The target is an integrase DNA-binding domain-containing protein from Alphaproteobacteria, or possibly one domain of it: MALTDFAIENAMPKAKAYELGDGGGLYLQVNPSETKLWRMKYRWEGREKKLAIGPYPLVSLADARTKAAWIGMAGVIDCWLWGSAA

The starting design is a 65-residue minibinder: PLSREEVKEEFKAMFEEYSKAEPPFFRGMFIYNDVLDEGKRLFPEYSEYELELIADDAMAEWMQN

Co-folded model of the target and the binder:
Amino acid sequence: MALTDFAIENAMPKAKAYELGDGGGLYLQVNPSETKLWRMKYRWEGREKKLAIGPYPLVSLADARTKAAWIGMAGVIDCWLWGSAA
Amino acid sequence: PLSREEVKEEFKAMFEEYSKAEPPFFRGMFIYNDVLDEGKRLFPEYSEYELELIADDAMAEWMQN
Repeated sequence: MALTDFAIENAMPKAKAYELGDGGGLYLQVNPSETKLWRMKYRWEGREKKLAIGPYPLVSLADARTKAAWIGMAGVIDCWLWGSAA
Repeated sequence: PLSREEVKEEFKAMFEEYSKAEPPFFRGMFIYNDVLDEGKRLFPEYSEYELELIADDAMAEWMQN
């Protein structure tokens, strides 16, 4: 379920933070303060962790996807060449 | 105890300081958790959830300036 700029722009803040997924571990967190923050889920040492990429719209949907792809490439490299180390 | 706004300004200062060691392409991505963890140590009067919200706002403001 890929996001669109329309869906992001129409996402209203709620009393609690919530998440809108784009796929591949990339998602947008919508905070009660109206901040919309791109985040990336990944696994490290058997734990699920979250990166903060940056705020929408400063980081566009396209920019967020590019950064997520780089994070995925680094994770593949770590898995192949460096093991589980960050 | 610091107000929410004062905590936010402290987080922004940490982002600026910590980012000096981070490659520009990653701008804030790898330091966010370090900043948040330091905030948990410095501001134990705030819950982890509240600190996360404040840190998110601080990162957003820091990146825009």

The site centres on target strands that display polar Gln29, Asn31 and Thr35, basic Arg39 and Lys50, and nonpolar Leu37, Leu51 and Ala52. The binder meets them with a loop and its second and third helices.

All structures and outcomes here are computed, and none has been measured. Each trial modifies the parent sequence, meaning the best design so far. Residues belong to the binder unless assigned to the target.

## Trial 1: Leu2 and Glu45

The replacements p.Leu2Lys and p.Glu45Asp alter loop residues with no lasting target contact. With both in place, predicted binding is about the same as for the parent sequence, which is retained. Neither new side chain engages the target, which probably explains the indifference.

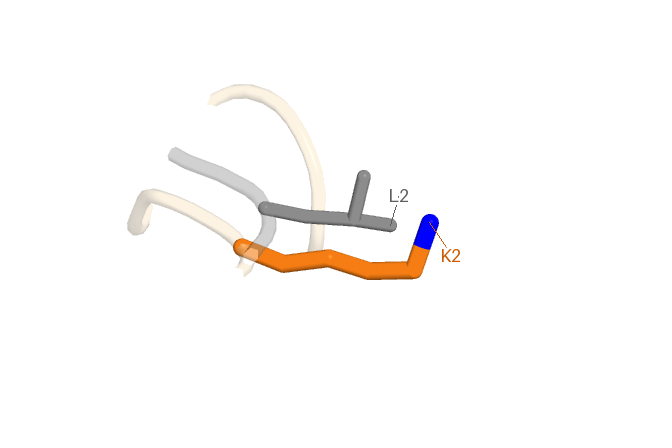
The p.Leu2Lys site, with old side chain gray and new orange; target residues, blue in other close-ups, are too distant to appear. In every panel, a dashed line is a polar contact in that particular model; the text counts only contacts that most of the models share.

## Trial 2: Tyr32 and Met59

Here p.Tyr32Glu in helix 2 accompanies p.Met59Phe in helix 3. Both original residues touch target Ala52, and Tyr32 also meets target Arg39. In summary, the predicted change is neutral, and neither is kept. Glu32 forms a salt bridge with target Arg39 and Phe59 spreads over target Leu37 and Ala52 to Gly54, but losses elsewhere may offset these gains.

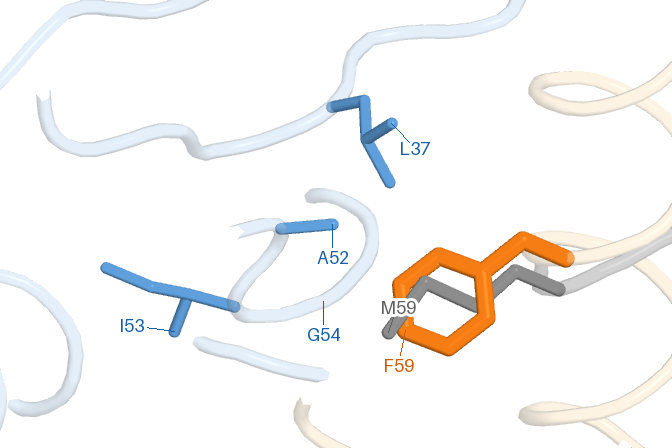
The p.Met59Phe site with target Leu37, Ala52, Ile53 and Gly54.

## Trial 3: Asp56

The replacement p.Asp56Glu lengthens a helix 3 residue that hydrogen-bonds to target Gln29 and Asn31, rests against target Leu37 and pairs with target Arg39. The prediction is a far worse binder, with no reliable placement on the target. Since charge is conserved, the site appears to demand aspartate's shorter reach.

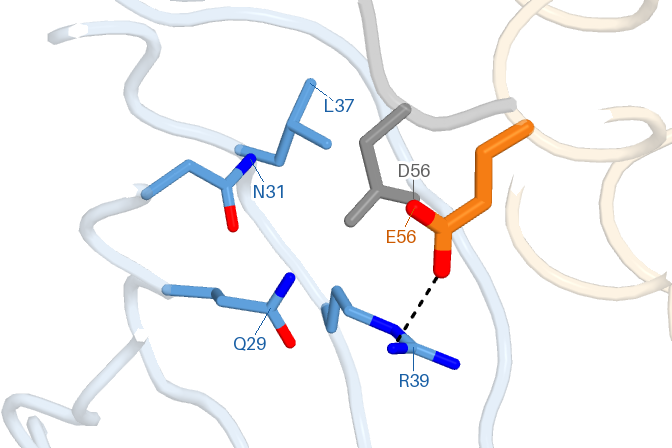
The p.Asp56Glu site with target Gln29, Asn31, Leu37 and Arg39.

## Trial 4: Phe25 and Met63

This trial combines p.Phe25Tyr, at a loop residue touching target Lys67 and Trp70, with p.Met63Trp, where helix 3 covers target Gly54, Pro55 and Leu58. With both present, modelled binding roughly matches that of the parent sequence, which stands. Trp63 additionally reaches target Val59 while Tyr25 leaves target Trp70, possibly an even exchange.

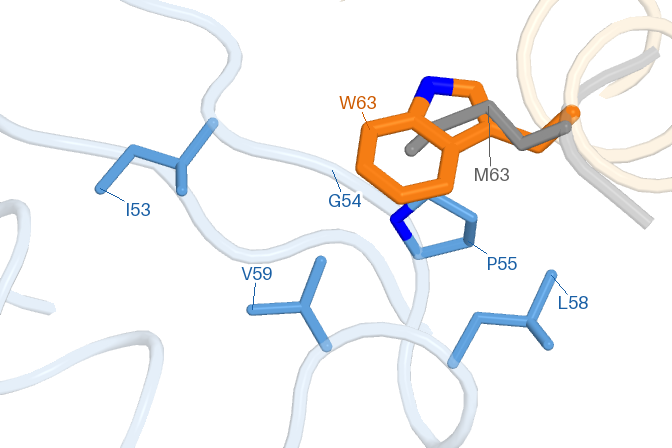
The p.Met63Trp site with target Gly54, Pro55, Leu58 and Val59.

## Trial 5: Phe30 and Asp56

The pair p.Phe30Leu and p.Asp56Ile changes a loop contact with target Leu51 and the acidic partner of target Arg39. The computed result is a large setback. No dependable complex emerges. Isoleucine cannot supply aspartate's polar bonds, a plausible cause, although Leu30 may contribute.

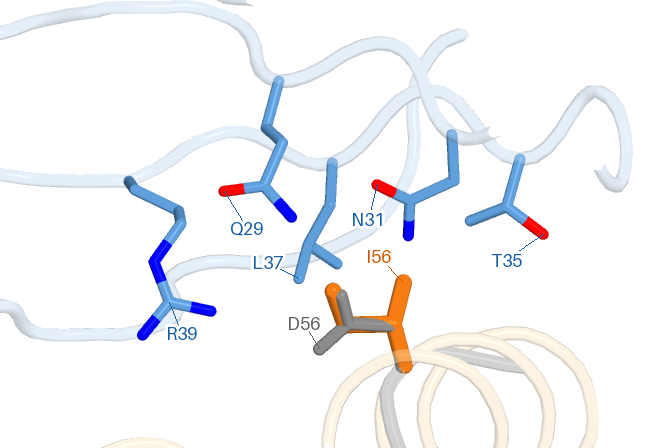
The p.Asp56Ile variant laid onto the earlier pose, with target Gln29, Asn31, Leu37 and Arg39.

## Trial 6: Met29 and Tyr49

Loop residue Met29 lies against target Ile53 and Ile71, while Tyr49 in helix 3 hydrogen-bonds to the backbone of target Ala17. Together, p.Met29Arg and p.Tyr49Phe give a worse predicted binder, of uncertain orientation. Either a charge among nonpolar neighbours or the missing hydroxyl could be responsible.

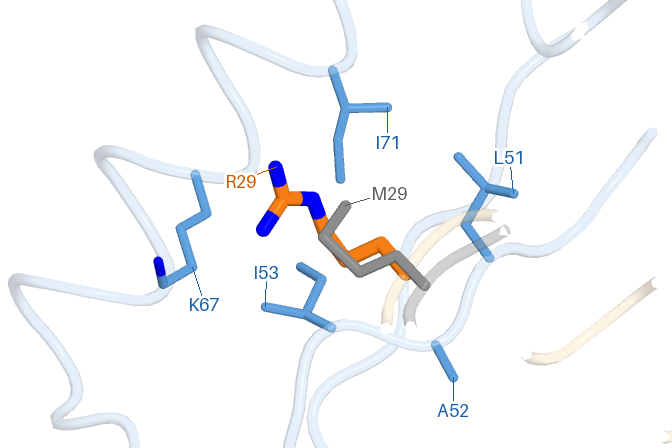
The p.Met29Arg site with target Leu51, Ile53 and Ile71.

## Trial 7: Met59

The replacement p.Met59Tyr puts a ring where methionine touches target Ala52. With it in place, expected binding is essentially unchanged, and the parent sequence stays. Tyr59 covers more of the strands and hydrogen-bonds to the backbone of target Ile53. These contacts do not explain the lack of gain.

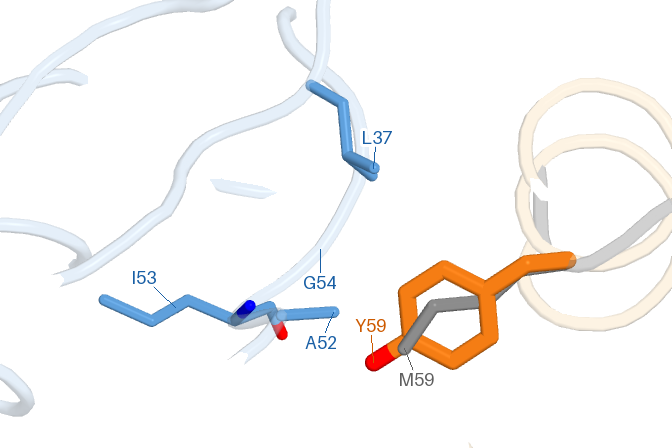
The p.Met59Tyr site with target Leu37, Ala52, Ile53 and Gly54.

## Trial 8: Asp57

In helix 3, p.Asp57Gln alters the hydrogen-bond partner of target Ser33 and Thr35. This amounts to a major predicted setback, leaving the binding mode unresolved. The two target hydroxyls probably suit a short carboxylate better than a longer, neutral amide.

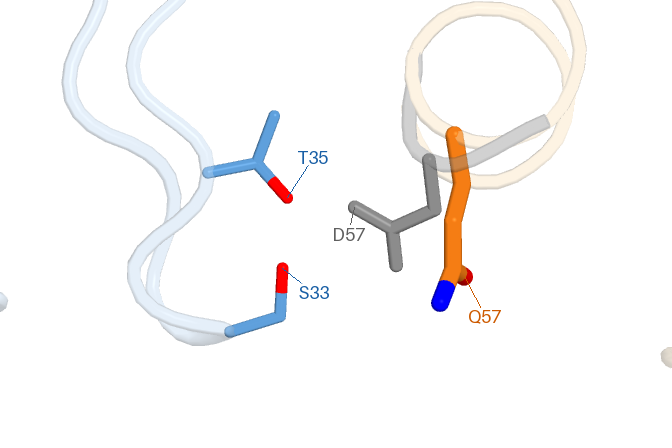
The p.Asp57Gln site with target Ser33 and Thr35.

## Trial 9: Asn33 and Met59

Asn33 in helix 2 hydrogen-bonds to the backbone of target Lys50, and Met59 meets target Ala52. Combining p.Asn33Ser with p.Met59Arg yields a much worse binder in the model, without a trustworthy arrangement. Serine may be too short for the bond, or arginine unwelcome on a nonpolar patch.

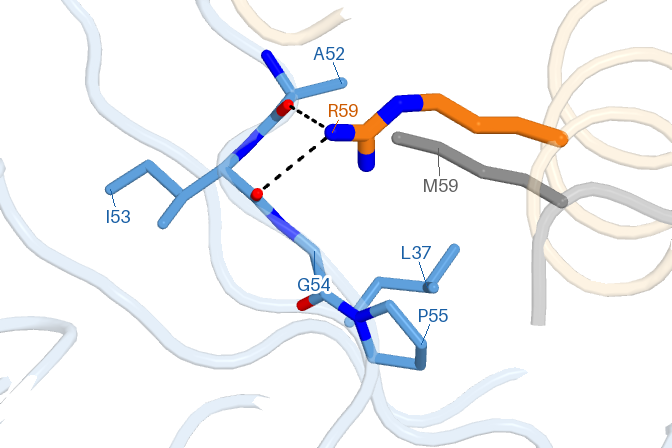
The p.Met59Arg site with target Leu37 and Ala52 to Pro55.

## Trial 10: Tyr32 and Asp57

Here p.Tyr32Glu, beside target Arg39 and Ala52, joins p.Asp57His, facing target Ser33 and Thr35. With both in place, predicted binding is far weaker than for the parent sequence. New contacts cannot be assigned. Suspicion falls on His57, since Glu32 is tolerated in trial 2, albeit with a different partner.

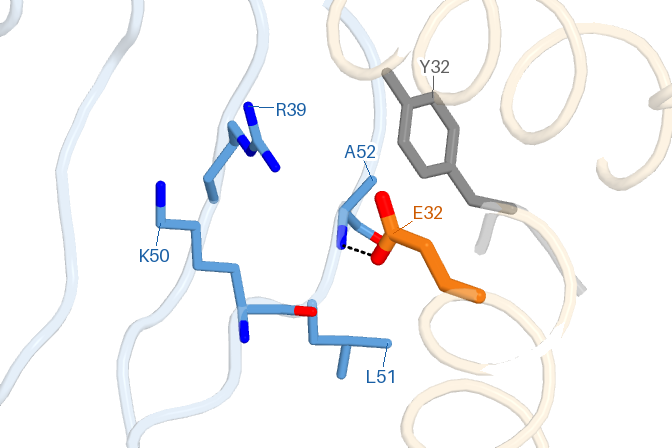
The p.Tyr32Glu site with target Arg39 and Lys50 to Ala52.

## Trial 11: Tyr49 and Ala60

The replacements p.Tyr49Gln and p.Ala60Lys affect helix 3 contacts with target Ala17 and Pro55, respectively. Overall, the prediction is a severe setback, with no settled geometry. Glutamine may fall short of the target backbone, and lysine may crowd a spot where a methyl group fits.

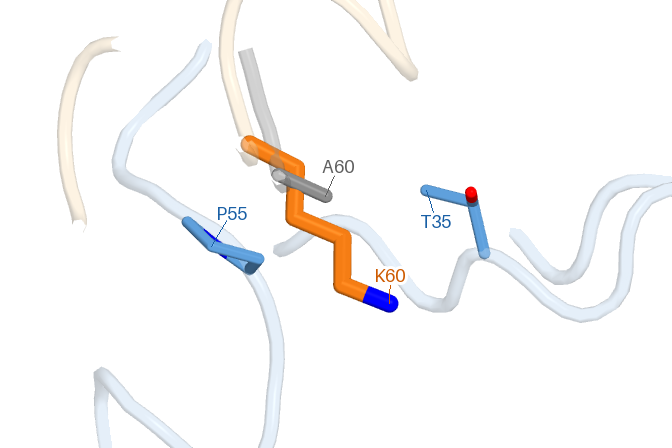
The p.Ala60Lys site with target Thr35 and Pro55.

## Trial 12: Asp57 and Gln64

Asp57 bonds to target Ser33 and Thr35, whereas Gln64, late in helix 3, only grazes target Pro55 and Leu58. Introducing p.Asp57Ala and p.Gln64Glu gives a worse predicted binder that cannot be placed reliably. Loss of the Asp57 carboxylate is the likelier cause, consistent with trials 8 and 10.

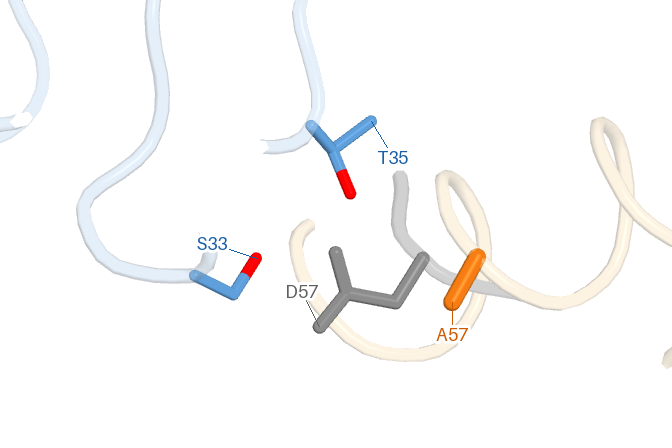
The p.Asp57Ala site with target Ser33 and Thr35.

## Trial 13: Tyr32 and Leu42

In helix 2, p.Tyr32Trp enlarges the ring against target Arg39 and Ala52, while p.Leu42Glu changes a residue outside the interface. With both in place, predicted binding is far stronger, and this design becomes the parent sequence.

Trp32 keeps tyrosine's partners and adds target Lys50 and Leu51. Elsewhere, Phe30 gains target Tyr42, Glu52 pairs with target Arg39 and Gln64 settles against target Pro55, although some other contacts lapse. The broad indole plausibly fits the strand surface better, but its effect is not separated from that of Glu42, which makes no lasting target contact.

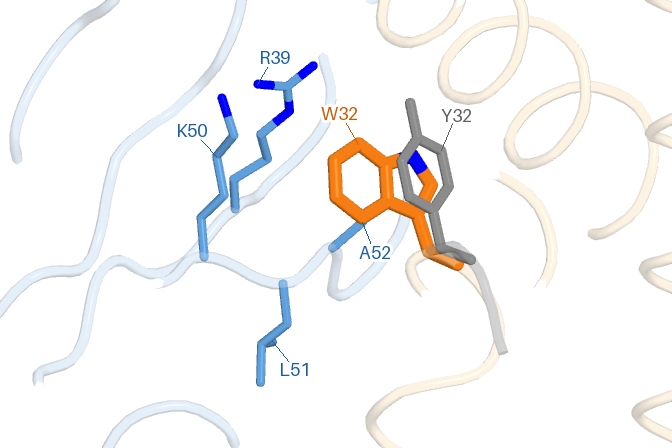
The p.Tyr32Trp site with target Arg39 and Lys50 to Ala52.

## Trial 14: Phe26

The replacement p.Phe26Ser removes a loop ring that merely brushes target Trp82. The computed outcome is an improvement, carried into the parent sequence. Ser26 has no persistent target partner, but Met29 now touches target Leu51. Shedding an underused hydrophobic group may let the loop settle more favorably.

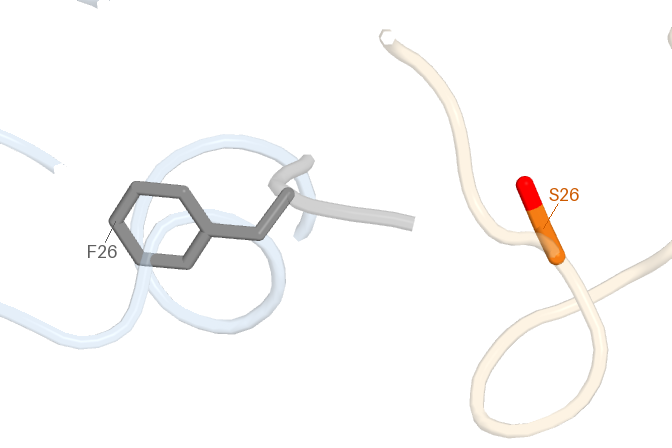
The p.Phe26Ser site, with the old binder laid onto the new pose and no target residue near enough to draw.

## Trial 15: Pro23 and Asp56

Loop residue Pro23 skims target Ser84, while Asp56 engages target Asn31, Leu37 and Arg39. Together, p.Pro23Ala and p.Asp56Glu make a far worse predicted binder, with no convincing complex. Trial 3 suggests that the longer acid could alone account for this.

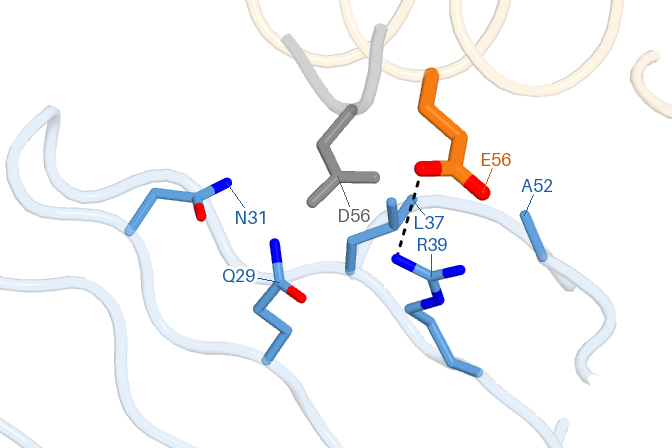
The p.Asp56Glu site with target Gln29, Asn31, Leu37 and Arg39.

## Trial 16: Met63

The replacement p.Met63Val shortens the side chain covering target Gly54, Pro55 and Leu58. With valine there, modelled binding is much weaker than for the parent sequence. The binder shifts, Val63 misses target Gly54 and Gln64 leaves target Pro55. Since tryptophan appears tolerated in trial 4, valine's short, branched shape is the probable difficulty.

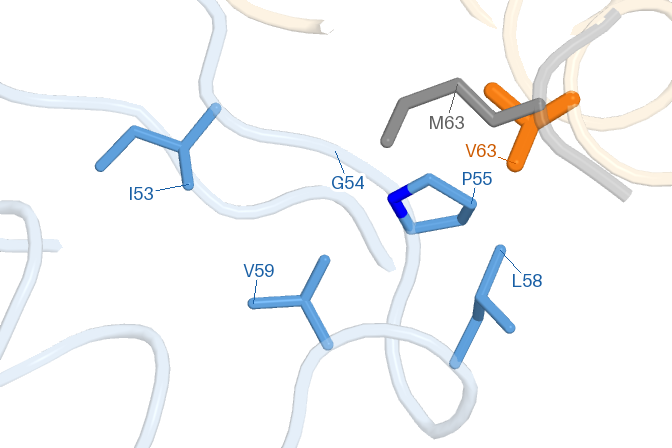
The p.Met63Val site with target Gly54, Pro55 and Leu58.

## Trial 17: Leu53

In helix 3, p.Leu53Tyr enlarges a residue resting on target Asn31. In sum, it is a large predicted setback. Tyr53 contacts target Ala17 instead, and Tyr49 loses its hydrogen bond there. The ring may displace a useful interaction that new contacts from the binder's loop cannot make up for.

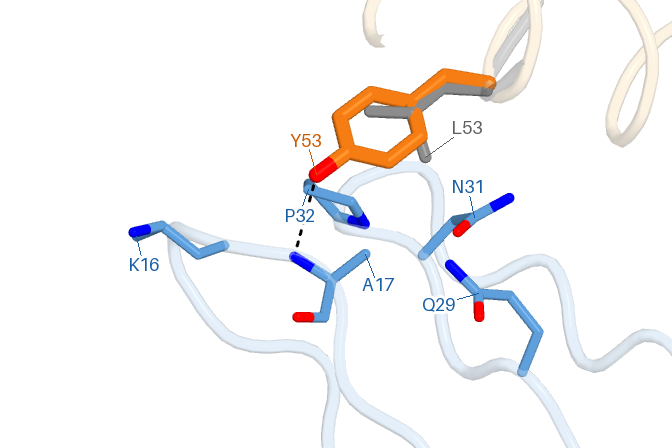
The p.Leu53Tyr site with target Ala17, Asn31 and Pro32.

## Trial 18: Trp32 and Glu42

Trp32 lies over target Arg39, Lys50 and Ala52, and Glu42 has no target partner. The reversions p.Trp32Tyr and p.Glu42Leu produce a far worse predicted binder. Tyr32 hydrogen-bonds to target Arg39 but misses target Lys50, and Phe30 loses target Tyr42. Broad packing may matter more than the added bond, though again the two positions change together.

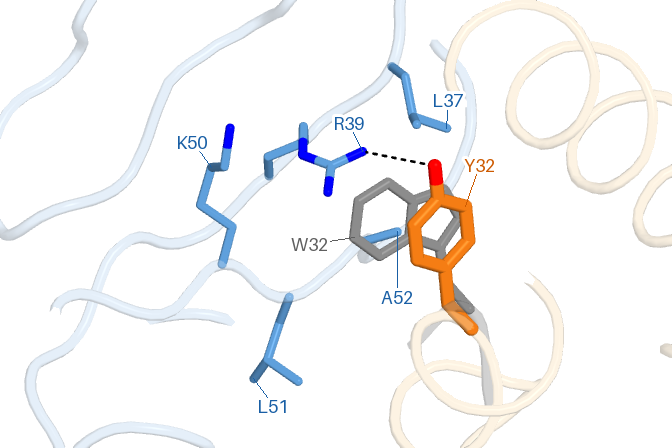
The p.Trp32Tyr site with target Arg39 and Lys50 to Ala52.

## Trial 19: Asp56 and Gln64

Here p.Asp56Ala truncates the partner of target Asn31, Leu37 and Arg39, and p.Gln64Leu alters a contact with target Pro55. With both in place, expected binding is far weaker than for the parent sequence. The binder's position is undetermined, most plausibly because the carboxylate's bonds are gone.

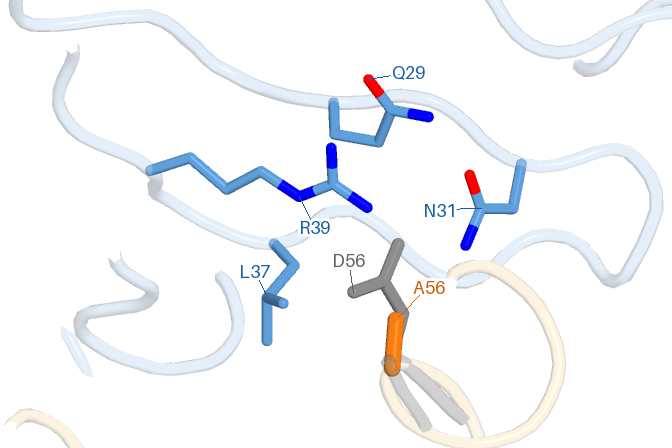
The p.Asp56Ala variant laid onto the earlier pose, with target Gln29, Asn31, Leu37 and Arg39.

## What the target favors

The best design comes from trial 14 and carries p.Phe26Ser, p.Tyr32Trp and p.Leu42Glu. Its interface is confidently modelled, and its predicted binding is far stronger than at the start.

Its sequence is: PLSREEVKEEFKAMFEEYSKAEPPFSRGMFIWNDVLDEGKREFPEYSEYELELIADDAMAEWMQN

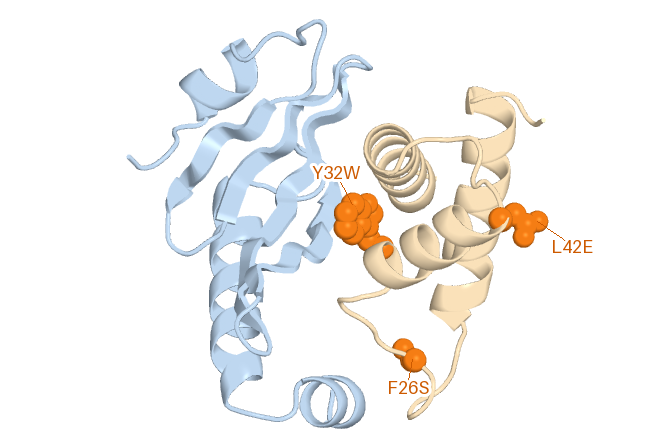
The final complex, with the target pale blue, the binder pale orange and side chains that differ from the start as orange spheres.

The predictions favor two short acids on helix 3: Asp56 against target Asn31 and Arg39, and Asp57 against target Ser33 and Thr35. Around them, they prefer leucine to tyrosine at 53, and a long nonpolar side chain at 63 to cover target Gly54, Pro55 and Leu58. They also favor a broad tryptophan ring at 32, tested only alongside Glu42, and small, polar serine at 26.

Paired replacements suggest, less firmly, keeping nonpolar Met29 and Phe30, hydrogen-bonding Asn33 and Tyr49, and small Ala60. Position 59 accepts aromatic rings without predicted gain. The changes to avoid are lengthening or neutralizing either aspartate, crowding position 53, shortening position 63 and, more tentatively, placing positive charge at 29, 59 or 60.